Client: I have an antibody Fv directed at IscA, the Fe-S cluster assembly iron-binding protein from Catenuloplanes.

The target sequence, possibly a single domain, is: MFMVTGNAAEVIRRLAERERAPSGAGLRIAADPRAGELTVGLSPRPSQGDTVLQAGGAYLFLCPVALQALDDKALDATMTEDGDVDFVMADQPR

The starting design is: VH: QITLKESGPTLVKPTQTLTLTCTVSGFPLSWAIINWIRQPPGKALEWLGVIGVLDGTRYNAAFMSRLTITKDNSKNQVVLTMNNMDPVDTATYYCARMRNFSNRKRFDYWGQGTLVTVSS VL: DIQMTQSPSSLSASVGDRVTITCKASQDISDYLAWYQQKPGKAPKLLIYDASSLRTGVPDRFSGSGYGTDFTFTISSLQPEDIATYFCQQAYGLPLTFGQGTKLEIK

A model of the two together, with the target as the first chain:
Amino acid sequence: MFMVTGNAAEVIRRLAERERAPSGAGLRIAADPRAGELTVGLSPRPSQGDTVLQAGGAYLFLCPVALQALDDKALDATMTEDGDVDFVMADQPR
Amino acid sequence: QITLKESGPTLVKPTQTLTLTCTVSGFPLSWAIINWIRQPPGKALEWLGVIGVLDGTRYNAAFMSRLTITKDNSKNQVVLTMNNMDPVDTATYYCARMRNFSNRKRFDYWGQGTLVTVSS
Amino acid sequence: DIQMTQSPSSLSASVGDRVTITCKASQDISDYLAWYQQKPGKAPKLLIYDASSLRTGVPDRFSGSGYGTDFTFTISSLQPEDIATYFCQQAYGLPLTFGQGTKLEIK
């Protein structure tokens, strides 16, 4: 099952605060079906068909394709000193 | 430490197919967006194409009939194949990691590059 | 395709001088612009992204500004190690395109 680290949850919360996102906003991970790529961005709400995850006070919204592609992964993150965000996908702990 | 390194032949004859390998370390390739970019001697950089997380590819239209980009996440390798090489394709070839958060497409880590000369 | 026009093509300046390079996009690209430094025989190095955001570890004598189509890159006090070619890149759409570059030399 897809997991979210404490670092990633903290980064999502800080990002939502910085962008003044509405209550209930979260990180959306979606597939571009034409390009077969995953995209990552802040969204004020889930889209229809999304799976909603809640971890550490942060919301994540995964489209069905993303949910399946990421099933065995963990989302981690750091924020650089200049405020840029670095999301990474890692294998889950055994 | 994040690294990318290009490897492959440095001399190719006209009409031959070029195969270059980008080997990455310090980050999981399965979540990475890797581009190929070239620089002809004394000229501007040219974007060739990109391979994304779900193996989706986009190619520069000028090269798209001759390009294939593939990857093997278990080997940390991204492979560029470019058919029908011509002397005008002589350039230094780079692989680079792209940031694509919030539609901001920039290259934060580059390989050192490999010069490919196309000549008889 | 989005054309990036950079000027000047070359520039000669003394240590301590203020250096200014401009980049113009053929269409509005908002602030989706990056600046790179490339030393001879080396890969490009990202200095500035989002037109004005300085990458961590880059000296603060480097700066960028602009929005829309007209962008400026500045070195406030030129140092000997700043000899390089500098170029812009639009980060707005595919194909990604680059300025021709400005070769910076010390007098």

How does it sit on the target?

Consultant: It has no reliably predicted placement. All structures and outcomes here come from computation, not from measurements of binding. Numbering is sequential along each chain, and I label binder residues heavy or light.

Client: Step 1 makes heavy L54W and G56A, both in CDR-H2. What happens?

Consultant: The variant ranks worse than the start. Neither has a dependable pose, so contacts cannot explain why.

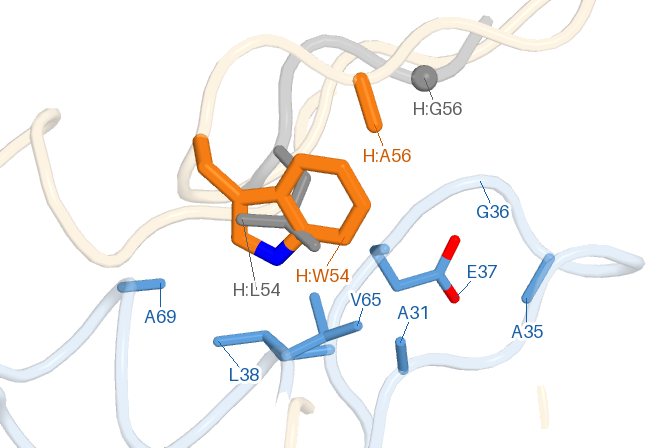
Heavy L54W and G56A, with old side chains gray, new ones orange and target residues, including G36, E37 and L38, blue. Throughout, dashed lines are the polar contacts of just the one model drawn; the discussion ignores those that don't recur across predictions.

Client: What about step 2, heavy W31I in CDR-H1 with heavy V53F in CDR-H2?

Consultant: Predicted affinity decreases. One loop loses an aromatic ring and the other gains one, but the placement stays uncertain.

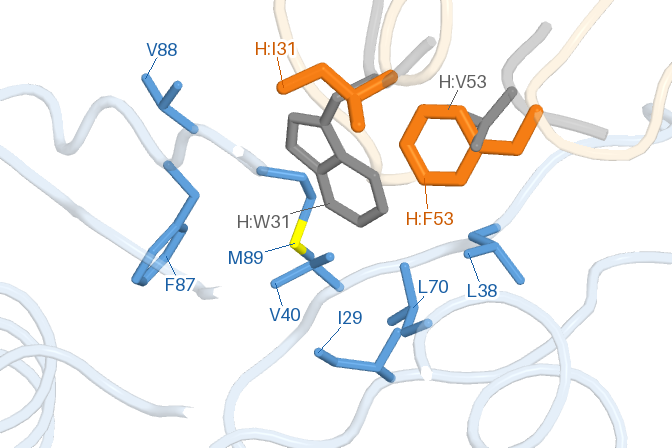
Heavy W31I and V53F, with target L38, V40 and F87.

Client: Step 3 pairs heavy L54Y with a framework substitution, light Y49N.

Consultant: That is a poorer predicted binder than the start, again with no trustworthy interface to interpret.

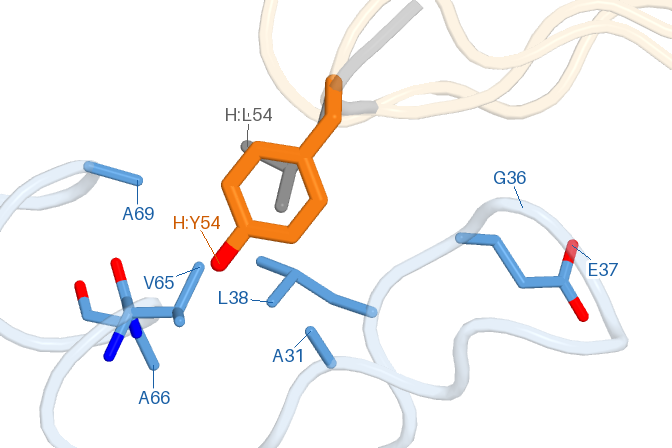
Heavy L54Y, with target G36, E37 and L38.

Client: And step 4, heavy G56D with heavy F101R in CDR-H3?

Consultant: These are expected to hurt. They put a charge into each loop without settling how the antibody sits.

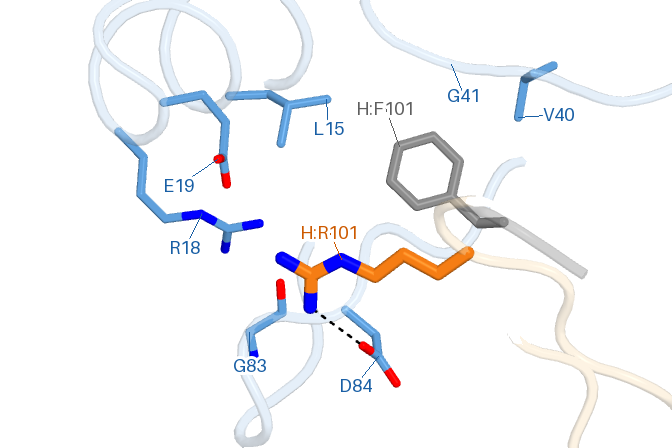
Heavy F101R, with target L15, E19 and V40.

Client: Step 5 tries heavy V53I and G56T.

Consultant: It ranks worse too. Both CDR-H2 residues grow, and the pose remains unresolved.

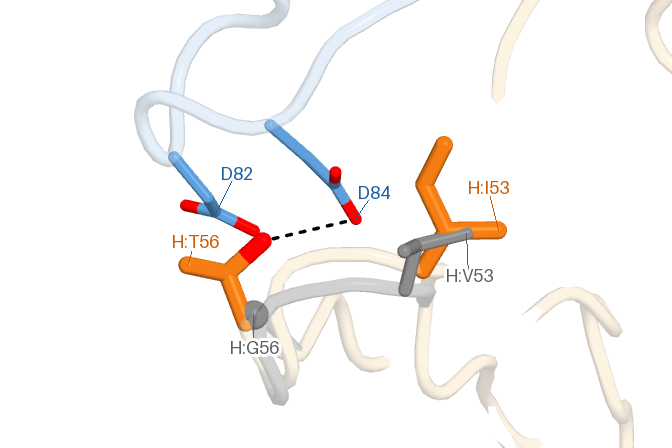
Heavy V53I and G56T, with target D82 and D84 and the old binder laid onto the new pose.

Client: How do heavy G52V and L54H fare in step 6?

Consultant: Predicted affinity decreases, with no reliable contacts to say why. The start remains the best design so far.

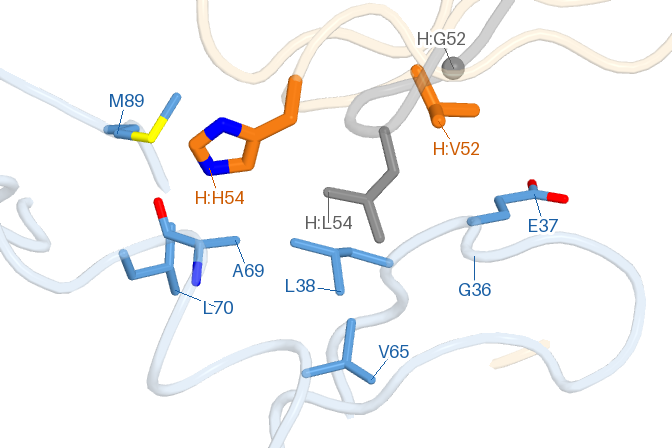
Heavy G52V and L54H, with target G36, E37 and L38.

Client: Step 7 combines heavy F101Y with light Y92D in CDR-L3.

Consultant: This is a better predicted binder, and both substitutions carry forward. A credible pose appears, with the heavy Y101 ring against a largely hydrophobic patch of target L15, L27, V40, G41 and F87. The tyrosine also hydrogen-bonds to target E19. Light D92 makes no consistent target contact, but since the two arrive together, neither can take sole credit.

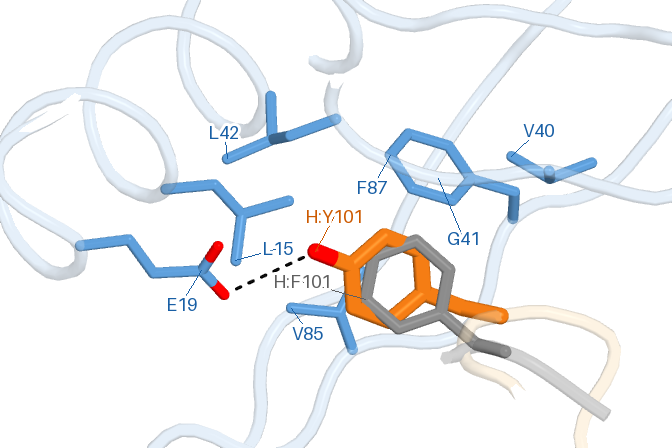
Heavy F101Y, with target L15, E19, V40 and F87.

Client: From there, step 8 makes heavy W31Y and G56V.

Consultant: It ranks far worse, and the pose becomes uncertain again. In the best design so far, heavy W31 rests against target L38, V40, L70, V88 and M89 and hydrogen-bonds to the F87 backbone, while heavy G56 grazes target A35 and G36. Tyrosine may fit that surface less well, or valine may crowd a spot suited to glycine.

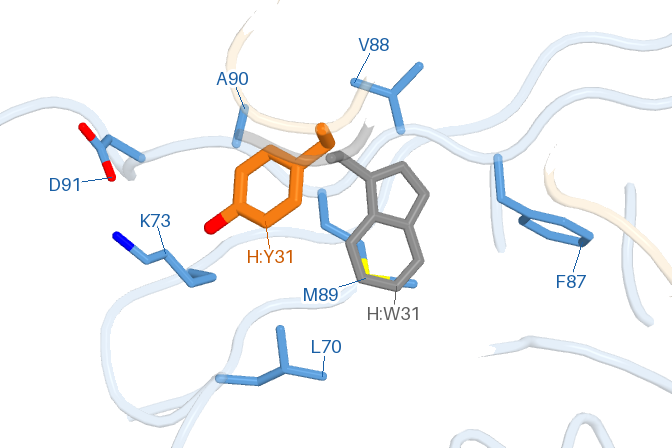
Heavy W31Y, with target L70, F87, V88 and M89.

Client: What of step 9, heavy N100Q and Y101F?

Consultant: Predicted affinity decreases sharply, and no dependable pose survives, so the pair is dropped. Heavy N100 hydrogen-bonds to the backbone of target F87, and glutamine's extra carbon could misalign that bond. Phenylalanine also lacks the hydroxyl for bonding to target E19. This step alone cannot separate the two effects.

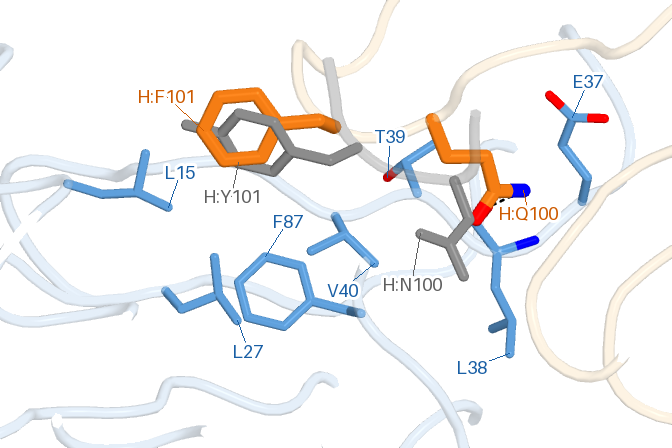
Heavy N100Q and Y101F, with target L15, L27, V40 and F87.

Client: Step 10 returns to heavy W31I, now with heavy R97H.

Consultant: The pair is expected to hurt badly and is not kept. With the placement in doubt, the model no longer supports the packing of heavy W31 or the salt bridge from heavy R97 to target D86. Histidine is shorter than arginine and mostly neutral, so it is probably a poor partner for that aspartate.

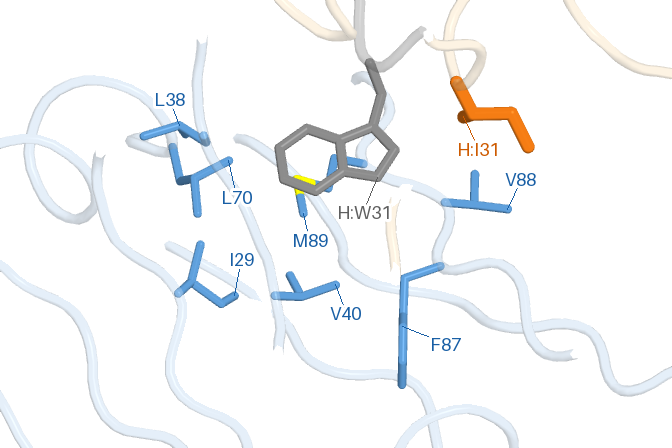
Heavy W31I, with target L38, V40 and M89.

Client: In step 11, we have heavy G52M and, in CDR-L2, light L54G.

Consultant: Predicted affinity increases, making this the best design so far. Heavy G52 only brushes target E37, whereas methionine has the reach to pack against it. Nearby, heavy L54 gains a backbone-to-backbone hydrogen bond with target G36, although heavy P28 loses its contact with target V88. Light position 54 just skims target D82 before and after. A snugger CDR-H2 is a plausible explanation, but the light substitution may contribute.

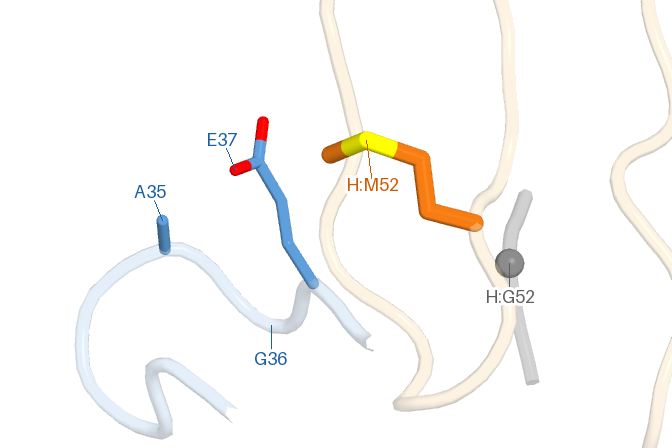
Heavy G52M, with target A35, G36 and E37.

Client: Step 12 makes heavy R99Y and Y101F.

Consultant: It ranks better, and both stay. Heavy F101 keeps the hydrophobic patch and adds target L42, whose backbone gains a hydrogen bond from heavy S102. The bond from heavy Y101 to target E19 is already absent beforehand, so losing the hydroxyl may cost little. Heavy Y99 still leans on target D84 but gives up the arginine's salt bridge there, its packing against D86 and its bond to the V85 backbone. Light Y49 also loses its contacts with target D82 and D84.

Closer nonpolar packing may outweigh those losses. Since phenylalanine is acceptable here, heavy N100Q becomes the likelier problem in step 9, though the surrounding sequence differs.

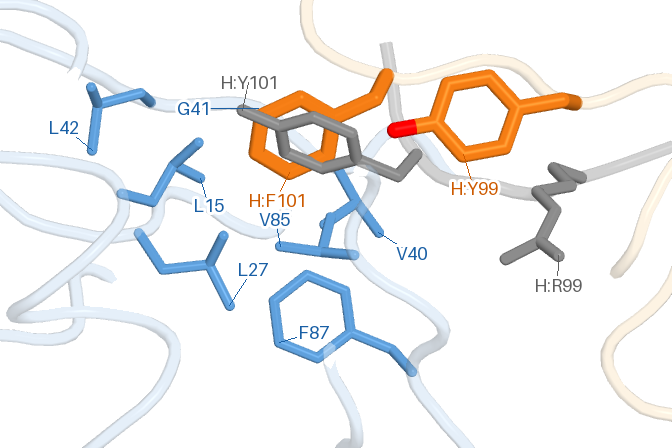
Heavy R99Y and Y101F, with target L15, L42, V85 and F87.

Client: What do heavy W31S and D108N do in step 13?

Consultant: They give a better predicted binder and carry forward. Heavy S31 trades the tryptophan's broad packing and its bond to target F87 for a hydrogen bond to the target M89 backbone. In CDR-H3, heavy D108 has no lasting target contact, while N108 hydrogen-bonds to target D84. Light R55 gains packing and a salt bridge with target D82, and heavy Y99 now meets target V85.

Removing a negative charge beside this acidic stretch may ease repulsion. Whichever substitution matters more, this design can do without a large ring at heavy position 31.

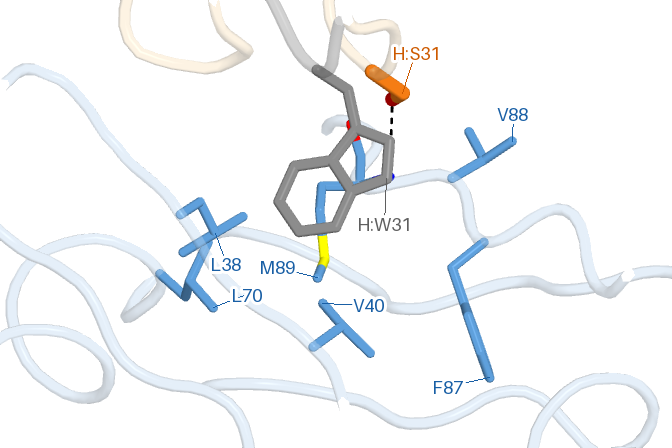
Heavy W31S, with target L38, F87 and M89.

Client: Step 14 tries heavy S31K and L54V.

Consultant: Predicted affinity decreases steeply, so step 13 stands. The variant has no convincing pose. Lysine probably cannot reproduce serine's short bond to the target M89 backbone. Heavy L54 lies along target G36, E37 and L38, and the shorter, beta-branched valine could loosen both that packing and the backbone bond to G36.

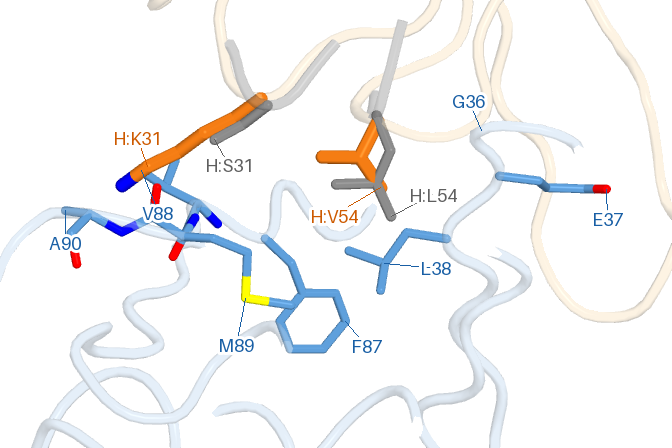
Heavy S31K and L54V laid onto the earlier design's pose, with target G36, L38 and M89.

Client: And step 15, heavy S30N with light A91L?

Consultant: These are expected to help, and both are kept. Heavy S30 has no stable contact, but asparagine reaches the backbone of target M89 and hydrogen-bonds to it alongside heavy S31. Light position 91, in CDR-L3, has no regular target partner either way. Heavy N108 loses its bond to target D84, and light R55 loses its packing against target D82 while keeping the salt bridge. The added backbone bond may explain the gain, though an indirect effect of the leucine is possible.

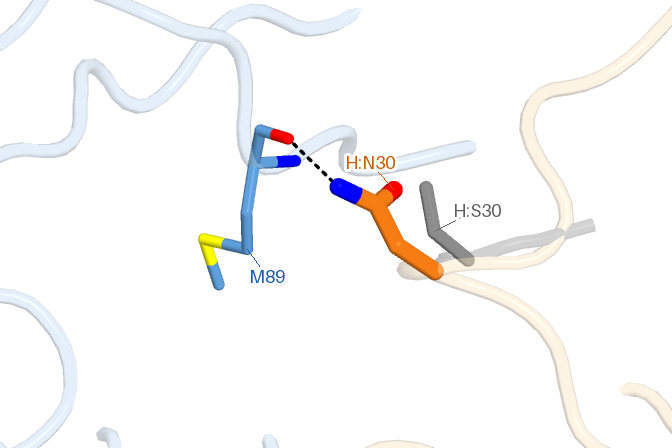
Heavy S30N, with target M89.

Client: Step 16 introduces two tyrosines, heavy S31Y and G56Y.

Consultant: The result is a far poorer predicted binder and is set aside. Heavy Y31 presses against target M89 and heavy Y56 against target G36, each replacing a hydrogen bond to that residue's backbone. Heavy L54 also loses its bond to target G36 and its packing against E37 and L38. The rings probably hold the loops too far out for close backbone contact.

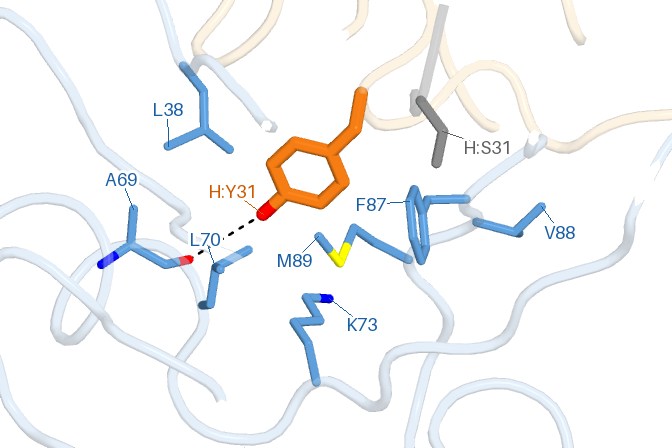
Heavy S31Y, with target L38, V88 and M89.

Client: What about step 17, heavy P28W and R106E?

Consultant: It ranks far worse, with no reliable placement. In the best design so far, heavy P28 is back against target V88, and heavy R106 forms a salt bridge with target D84. Glutamate would be expected to repel that aspartate, and tryptophan may not fit where the compact proline sits. Either could be responsible.

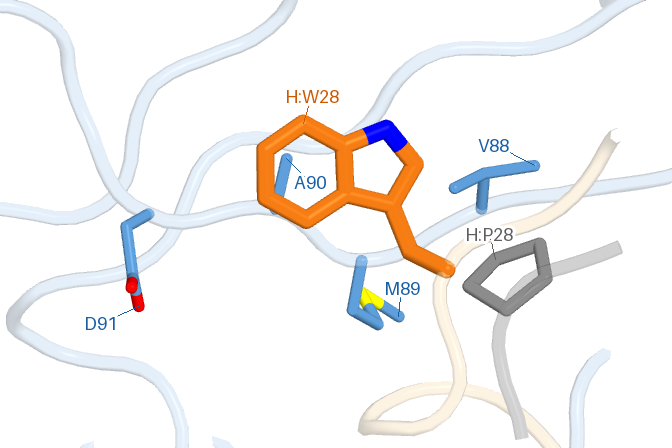
Heavy P28W, with target V88, M89, A90 and D91.

Client: Which design comes out best overall?

Consultant: The one from step 15, which ranks far better than the start and has a confidently predicted interface. It carries heavy S30N, W31S, G52M, R99Y and D108N, plus light L54G, A91L and Y92D. Heavy position 101 is back to its original phenylalanine.

Its sequence is: VH: QITLKESGPTLVKPTQTLTLTCTVSGFPLNSAIINWIRQPPGKALEWLGVIMVLDGTRYNAAFMSRLTITKDNSKNQVVLTMNNMDPVDTATYYCARMYNFSNRKRFNYWGQGTLVTVSS VL: DIQMTQSPSSLSASVGDRVTITCKASQDISDYLAWYQQKPGKAPKLLIYDASSGRTGVPDRFSGSGYGTDFTFTISSLQPEDIATYFCQQLDGLPLTFGQGTKLEIK

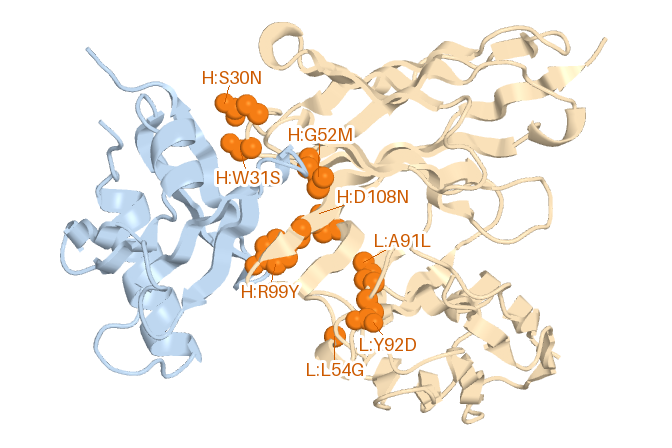
The whole final complex, with the target pale blue, the binder pale orange and side chains that differ from the start as orange spheres.

Client: So what does this target want from a binder?

Consultant: The predictions favor an interface carried mainly by the heavy chain. An aromatic ring at heavy 101 covers the hydrophobic patch around target L15, L27, V40, L42 and F87, while heavy S102 bonds to the adjoining backbone. The acidic stretch suits positive partners: heavy R97 for target D86, heavy R106 for target D84 and light R55 for target D82. Heavy Y99 adds packing there and, in the final model, a bond to the target V85 backbone.

They also favor small polar residues at heavy 30 and 31 for the target M89 backbone, with heavy P28 against target V88. Nonpolar side chains at heavy 52 to 54 lie along target G36 to L38, where heavy L54 and G56 make backbone bonds.

The predictions argue against replacing heavy G56, L54 or N100, removing the positive charge at heavy 97 or 106, or swapping heavy S31 for something bulky. Those cautions all come from paired substitutions, so each is an inference about the individual position.